Engineer: The target is a BTB And Kelch protein from Ancylostoma duodenale, possibly just one domain: MLDADNALGLRAQFLSLDCRSAVVEVERFIERNFVPISCTEKFLELSLEDVVELLSKDQLHVISEEEVFNAAMRWVEHLPERTKVLER

The starting binder is a nanobody, numbered sequentially along its chain: QVKLEESGGGLVQAGGSLRLSCAASERPHSAYIMAWFRQAPGAEREFVAVIIWQLGVPYYADSVKGRFTISRDNAKVTVYLQMNNLKREDTAVYFCAVFLNASGVLSAEAVDYWGQGTQVTVSS

Predicted starting complex, target first:
């Protein structure tokens, strides 16, 4: 039912439907399975706002801080415009 | 090329706090990973903290976790290191650093640009 490839999509659907208990269950799955979820195309397509919210969760169950950092790096490098810093 | 200007170093008593700043005045498009390293007398440069600019996601060395906080000011293109509960072991020259790519390894050898360093001295 829940798996790494559908979890982020289901979270978005349950949020849009205001199904809070379902959102909680999906978020627990994401926290326990963060590494494989962070490697999916759906993760790499997240907006900046959504990825910041996802990566700021303090209670990621099995994830070392290094793995959270590595997931963030994969996201940033997925699109060239994400690596640019506004200067000059 | 990227020019990095560190400031905020100085002498502080053990248990005290200090805030370092690193401003980037000119940078390439790819300067999106900024970090602090430090070098104690007679030692190799060691990783302290890093932040991914766009996301604000930090990562810390175990020796400073819970005491140091890296942050950024998007408007000023400046990274900070808040150092609390300082210990004699924290005495070092602190360097601002930039990585131009995400190799998955955050080592001194992978740093693309270094600042000139700022001295932090913790007295007992």

How does it sit?

Analyst: All structures and effects here come from a prediction model and may not reflect real binding. The binder's CDR2 lays I52, L55 and V57 against a hydrophobic, helical target surface including F69, A72 and W75. In CDR1, Y32 hydrogen-bonds to target E77 and E26 forms a salt bridge with target R88. CDR3 contributes A102, against target M73 and E77.

Engineer: Each design applies swaps to the parent, the best binder so far. Take Y32S with I33M. Besides its bond, Y32 packs on target V76 and T83; I33 touches target M73. Should binding hold, rise or fall?

Analyst: It is predicted to hold, and the parent stays. S32 has no steady contact, while M33 adds target F69 and binder A31 reaches target T83, perhaps compensating.

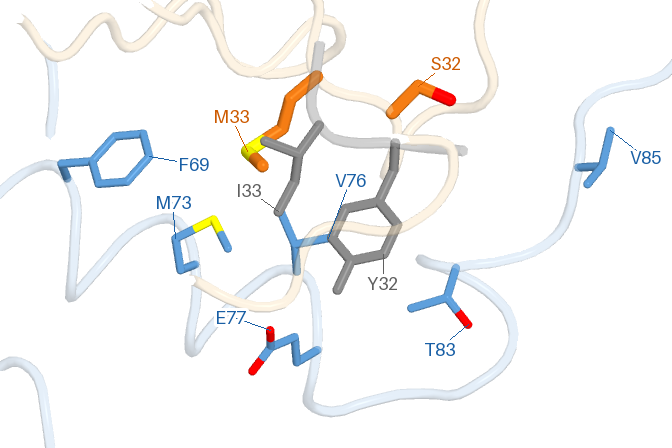
Y32S and I33M near target F69, M73 and E77, with old side chains gray, new ones orange and target residues blue. Throughout, dashed lines are the polar contacts of just the one model drawn; the text follows the consensus of the predictions, so the two can differ.

Engineer: Is I33L with L106R favourable? I33 touches target M73, and L106, in CDR3, has no steady partner.

Analyst: Yes, by prediction, and this becomes the parent. L33 keeps M73, while R106 forms a salt bridge with target E66. That charge pair is the likelier cause, though neither swap is isolated.

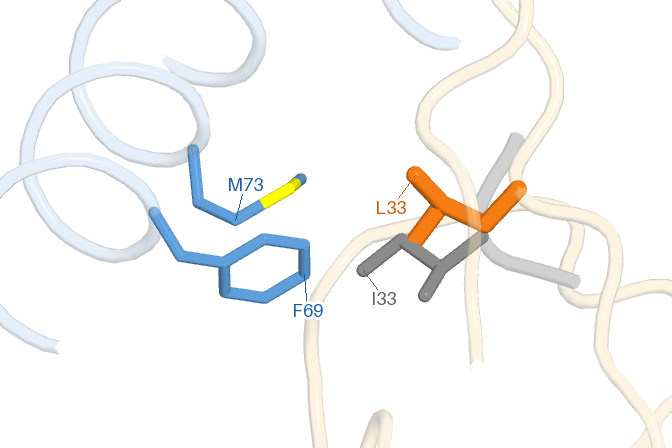
I33L beside target F69 and M73.

Engineer: Characterise Y32N with V50S. In this parent Y32 has no steady contact, and V50 rests on target F69.

Analyst: Predicted binding suffers. N32 touches target T83, but S50 only grazes F69. A small polar side chain probably covers that ring poorly, although either swap could be responsible.

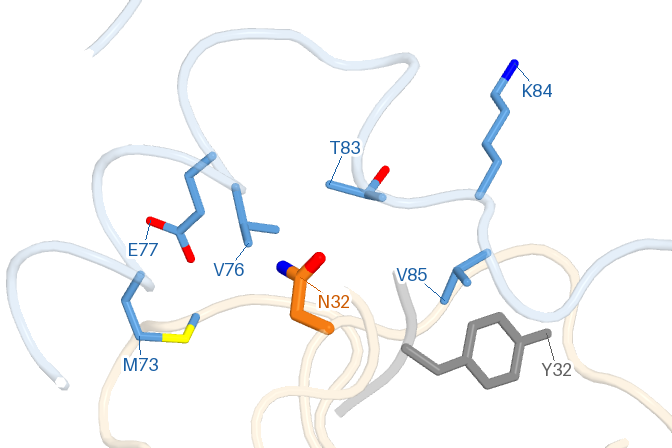
Y32N near target V76, E77 and T83.

Engineer: H29S with S30R: gain, loss or wash? H29 just brushes target L86, and S30 target K84 and V85.

Analyst: A predicted gain, and the new parent. S29 pairs backbone to backbone with V85. R30 hydrogen-bonds to target T83 and the backbone of target P80, and packs along T83 and K84. Binder R27 also engages V85 and L86. Together the swaps seem to fasten CDR1 along the target's terminal stretch.

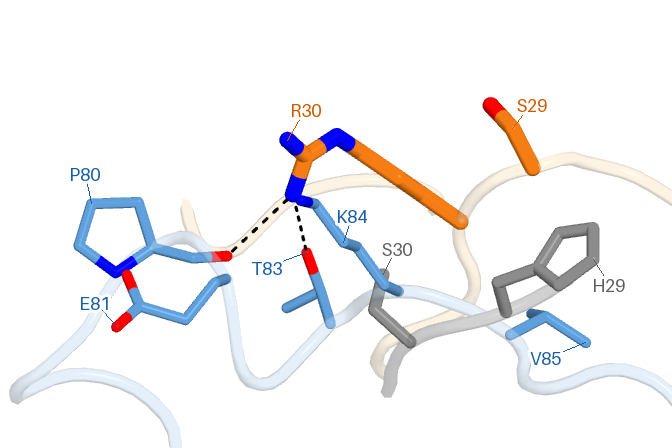
H29S and S30R near target P80, T83 and V85, with the old binder overlaid on the new pose.

Engineer: What is expected of V50Y with L100D? V50 lies on target F69, and L100 grazes target T83.

Analyst: A likely loss of binding. Y50 only skims target E65, D100 has no steady partner, and the pose shifts, breaking backbone bonds made by binder R27, S29 and R30. Tyrosine may be too bulky, or the new charge unwelcome.

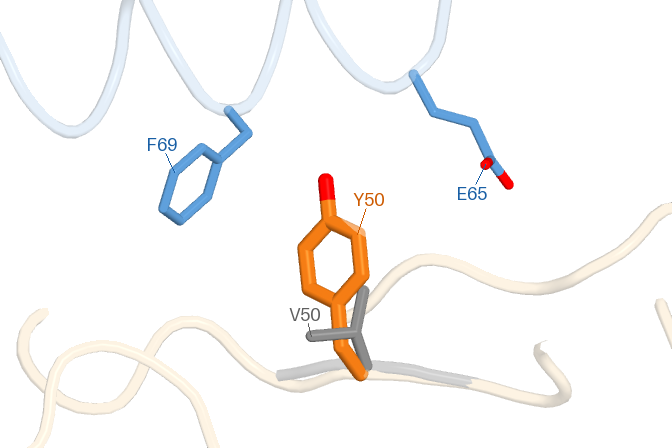
V50Y near target E65 and F69, with the old binder overlaid on the new pose.

Engineer: Is binder L55I a favourable change? The leucine packs against target A72, W75 and V76.

Analyst: No, it is modelled as unfavourable. I55 keeps A72 and W75 but trades V76 for target V51. The two side chains are the same size, so branching next to the backbone probably fits this hollow less well.

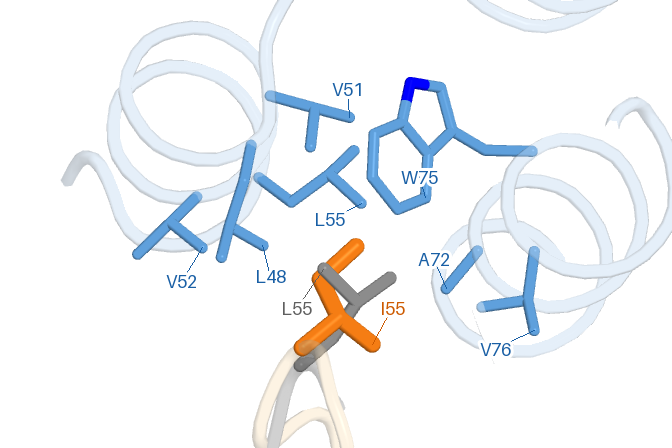
L55I among target V51, A72, W75 and V76.

Engineer: Describe the effect of V57P. The valine sits on target F69 and A72.

Analyst: Predicted binding suffers badly, and no reliable pose emerges. Proline restricts the backbone and removes an amide hydrogen, which could distort CDR2.

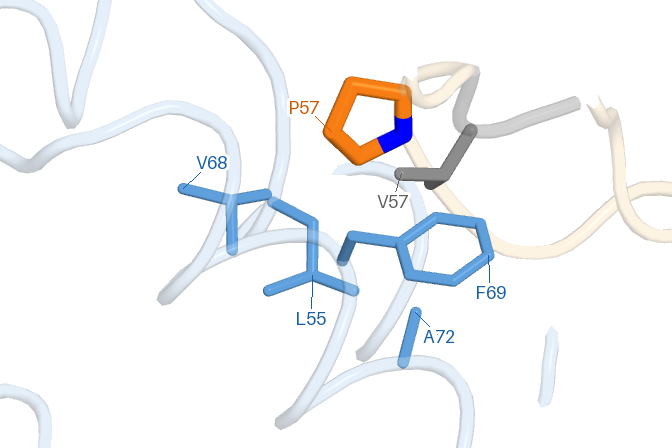
V57P near target F69 and A72, with the variant overlaid on the earlier pose.

Engineer: Gain, loss or wash for R27L with A31H? R27 packs on target V85 and bonds to the backbone of target L86; A31 pairs backbones with target T83.

Analyst: A computed loss. H31 keeps that pairing and adds V85, but L27 has no steady contact, and binder R30 loses its bond to target P80. Removing the arginine plausibly loosens the loop, though histidine may contribute.

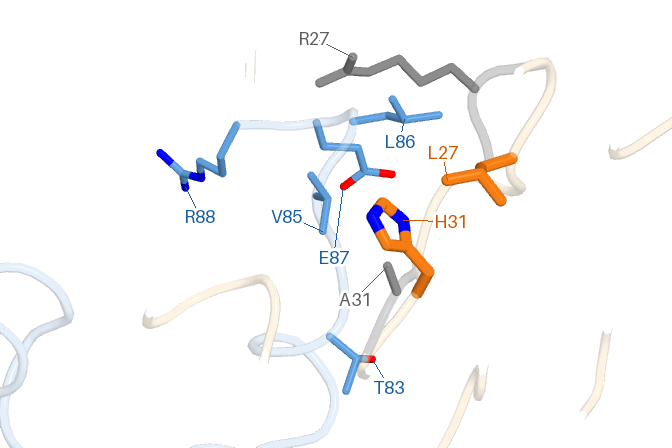
R27L and A31H near target T83, V85 and L86.

Engineer: Should R30M with L33I keep binding? R30 bonds to target P80 and T83, while L33 now just brushes target F69.

Analyst: It is likely to lose binding. I33 packs on target M73, but M30 only grazes target T83 and K84, and the backbone bonds from binder R27 and S29 disappear. Methionine cannot reproduce arginine's hydrogen bonds, which may support its neighbours.

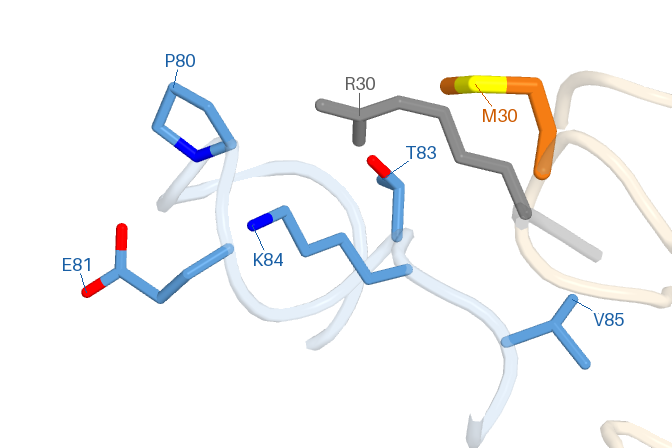
R30M near target P80, T83 and K84.

Engineer: Is L33H with L55P favourable? L33 grazes target F69, and binder L55 contacts target A72, W75 and V76.

Analyst: No, it is predicted to be strongly unfavourable, with no dependable pose. Proline would remove leucine's reach and constrain the loop, but histidine's share is unknown.

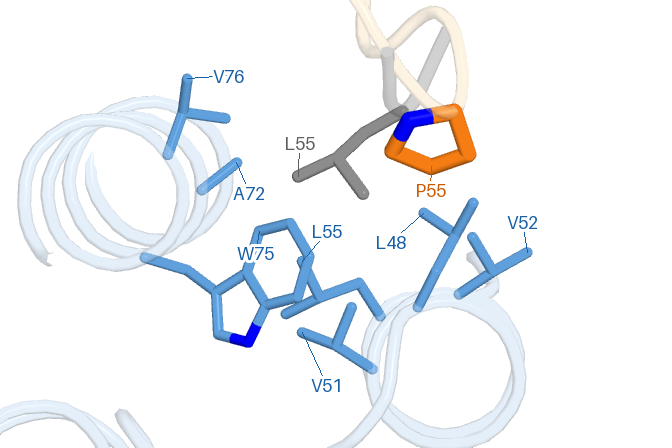
L55P near target A72, W75 and V76, with the variant overlaid on the earlier pose.

Engineer: Characterise Y32F. Here Y32 packs on target V76, E77 and T83, and hydrogen-bonds to E77.

Analyst: Modelled binding drops sharply, and no placement is trustworthy. Only the hydroxyl is removed, so its bond to E77 appears important in this parent. The starting design tolerated Y32S alongside I33M, so the need probably depends on the surrounding loop.

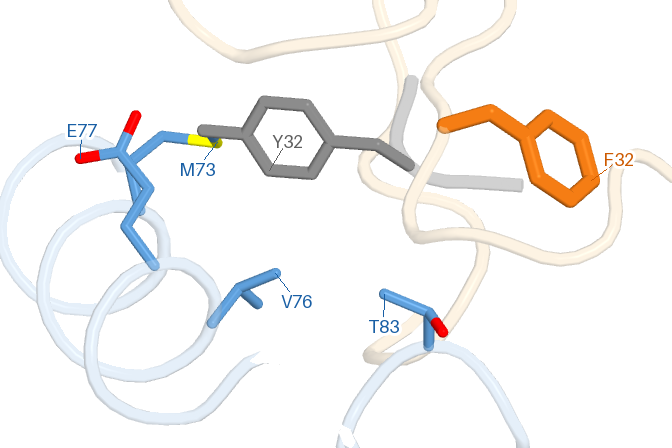
Y32F beside target V76, E77 and T83.

Engineer: Quick check on binder I52V, where isoleucine touches target F69, A72 and M73: gain, loss or wash?

Analyst: A predicted gain, and it is carried forward. Valine keeps F69 and A72 but gives up M73, while binder L55 adds target V51. The smaller side chain may let CDR2 settle more snugly.

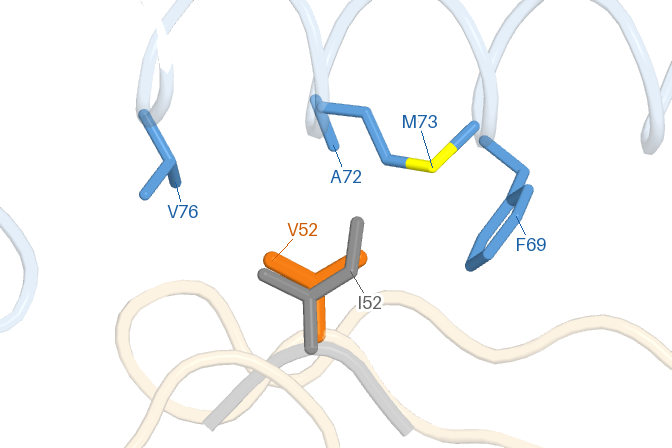
I52V against target F69, A72 and M73.

Engineer: Is P28T expected to keep, gain or lose binding? The proline makes only slight contact with target V85.

Analyst: It is expected to lose. T28 packs on target L86 and other contacts appear, but binder S29 and R30 lose their bonds to target V85 and T83. Proline's rigidity probably keeps CDR1 aligned.

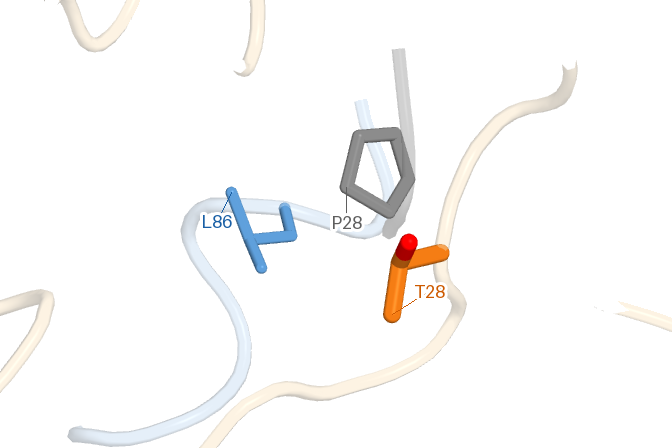
P28T beside target L86.

Engineer: Would A31Y with R106F be favourable? A31 pairs backbones with target T83, and R106 currently packs on target F69 and M73.

Analyst: No, the predicted loss is large. Y31 reaches target L48, W75 and R82, and its backbone pairing moves to R82. Binder S29 and R30 lose their bonds to target V85 and T83, and F106 keeps only F69. The tyrosine may pull CDR1 out of register, though losing arginine's charge could also matter.

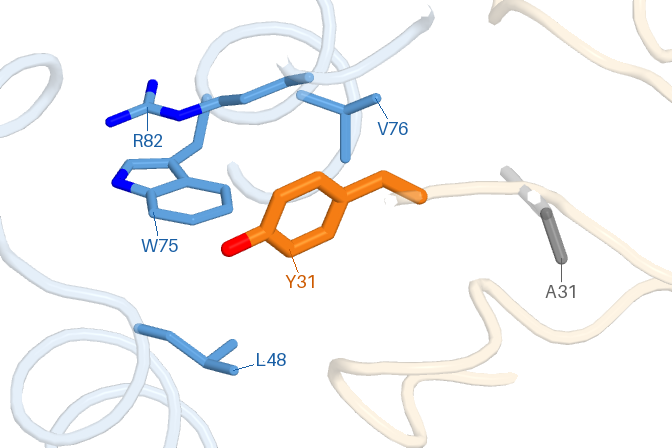
A31Y near target L48, W75 and R82, with the old binder overlaid on the new pose.

Engineer: Describe the effect of R30S with V50R. R30 bonds to target P80 and T83, and V50 covers target F69.

Analyst: Predicted binding falls steeply, leaving no credible pose. Serine is probably too short for arginine's bonds, and R50 puts a long, charged side chain at a hydrophobic contact. Their effects cannot be separated.

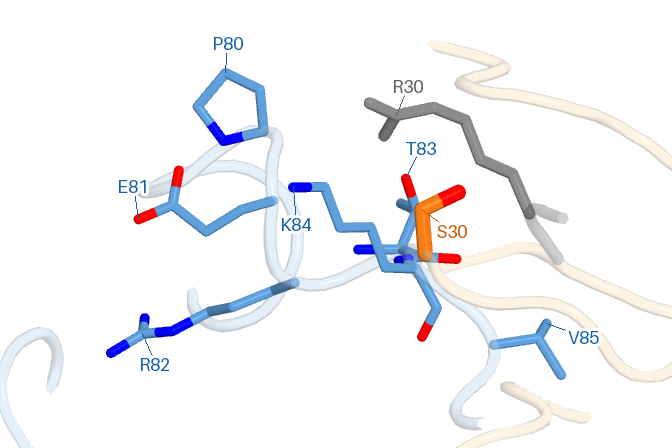
R30S near target P80 and T83, with the variant overlaid on the earlier pose.

Engineer: A31V, where alanine pairs backbones with target T83: gain, loss or wash?

Analyst: A computed gain, making this the parent. V31 keeps the pairing and packs on target V85, while binder R27 adds contact with target R88. Valine suits an extended backbone and seems to add packing without disturbing the loop.

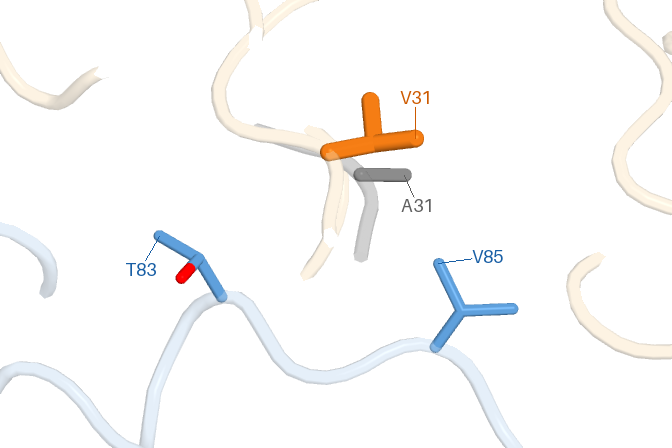
A31V beside target T83 and V85.

Engineer: What should V57I do to binding? V57 now touches target V68, F69 and A72.

Analyst: It is predicted to keep it about level, so the parent stays. I57 retains F69 and A72 and exchanges V68 for the target's L55, apparently an even trade.

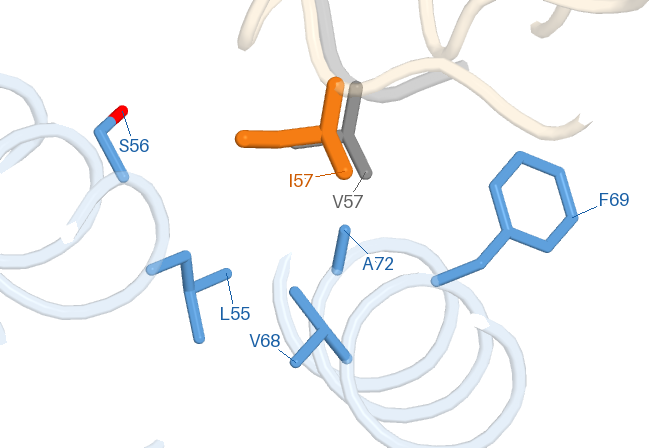
V57I among target L55, V68, F69 and A72.

Engineer: Which design is best overall?

Analyst: The one carrying H29S, S30R, A31V, I33L, I52V and L106R. It is predicted to bind far better than the start, with moderate confidence in the interface: QVKLEESGGGLVQAGGSLRLSCAASERPSRVYLMAWFRQAPGAEREFVAVIVWQLGVPYYADSVKGRFTISRDNAKVTVYLQMNNLKREDTAVYFCAVFLNASGVRSAEAVDYWGQGTQVTVSS

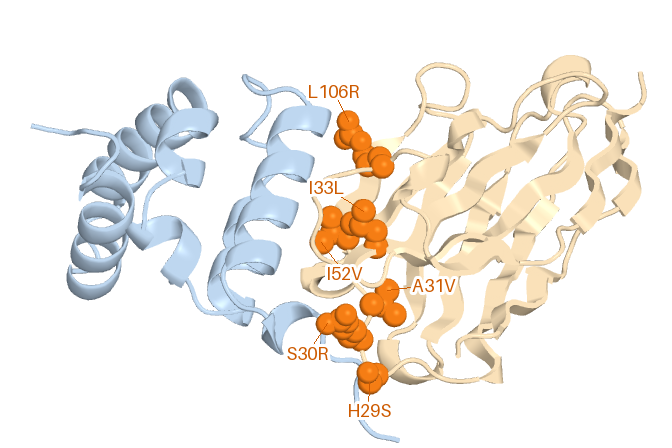
The final complex, with the target pale blue, the binder pale orange and side chains that differ from the start as orange spheres.

Engineer: What does this target want from a binder?

Analyst: The predictions favour compact aliphatic side chains against target F69, A72 and W75: valine at binder positions 50 and 52, leucine at 55, and valine or isoleucine at 57.

They also favour CDR1 lying along target T83 to L86, with backbone bonds from binder R27, S29 and V31, and P28 probably holding the shape. Arginine is preferred at binder 30, although in the final model it only packs on T83. Binder Y32 offers a hydroxyl to target E77, while R106 and framework K65 meet target E66 and E65 with positive charges.

Avoid proline in the CDR2 contacts, isoleucine at binder 55, phenylalanine at 32 and threonine at 28. Polar or bulky residues at 50 and rings at 31 look unpromising too, though they appear only in paired swaps. Extra contacts do not compensate in these models when CDR1 loses its backbone bonds.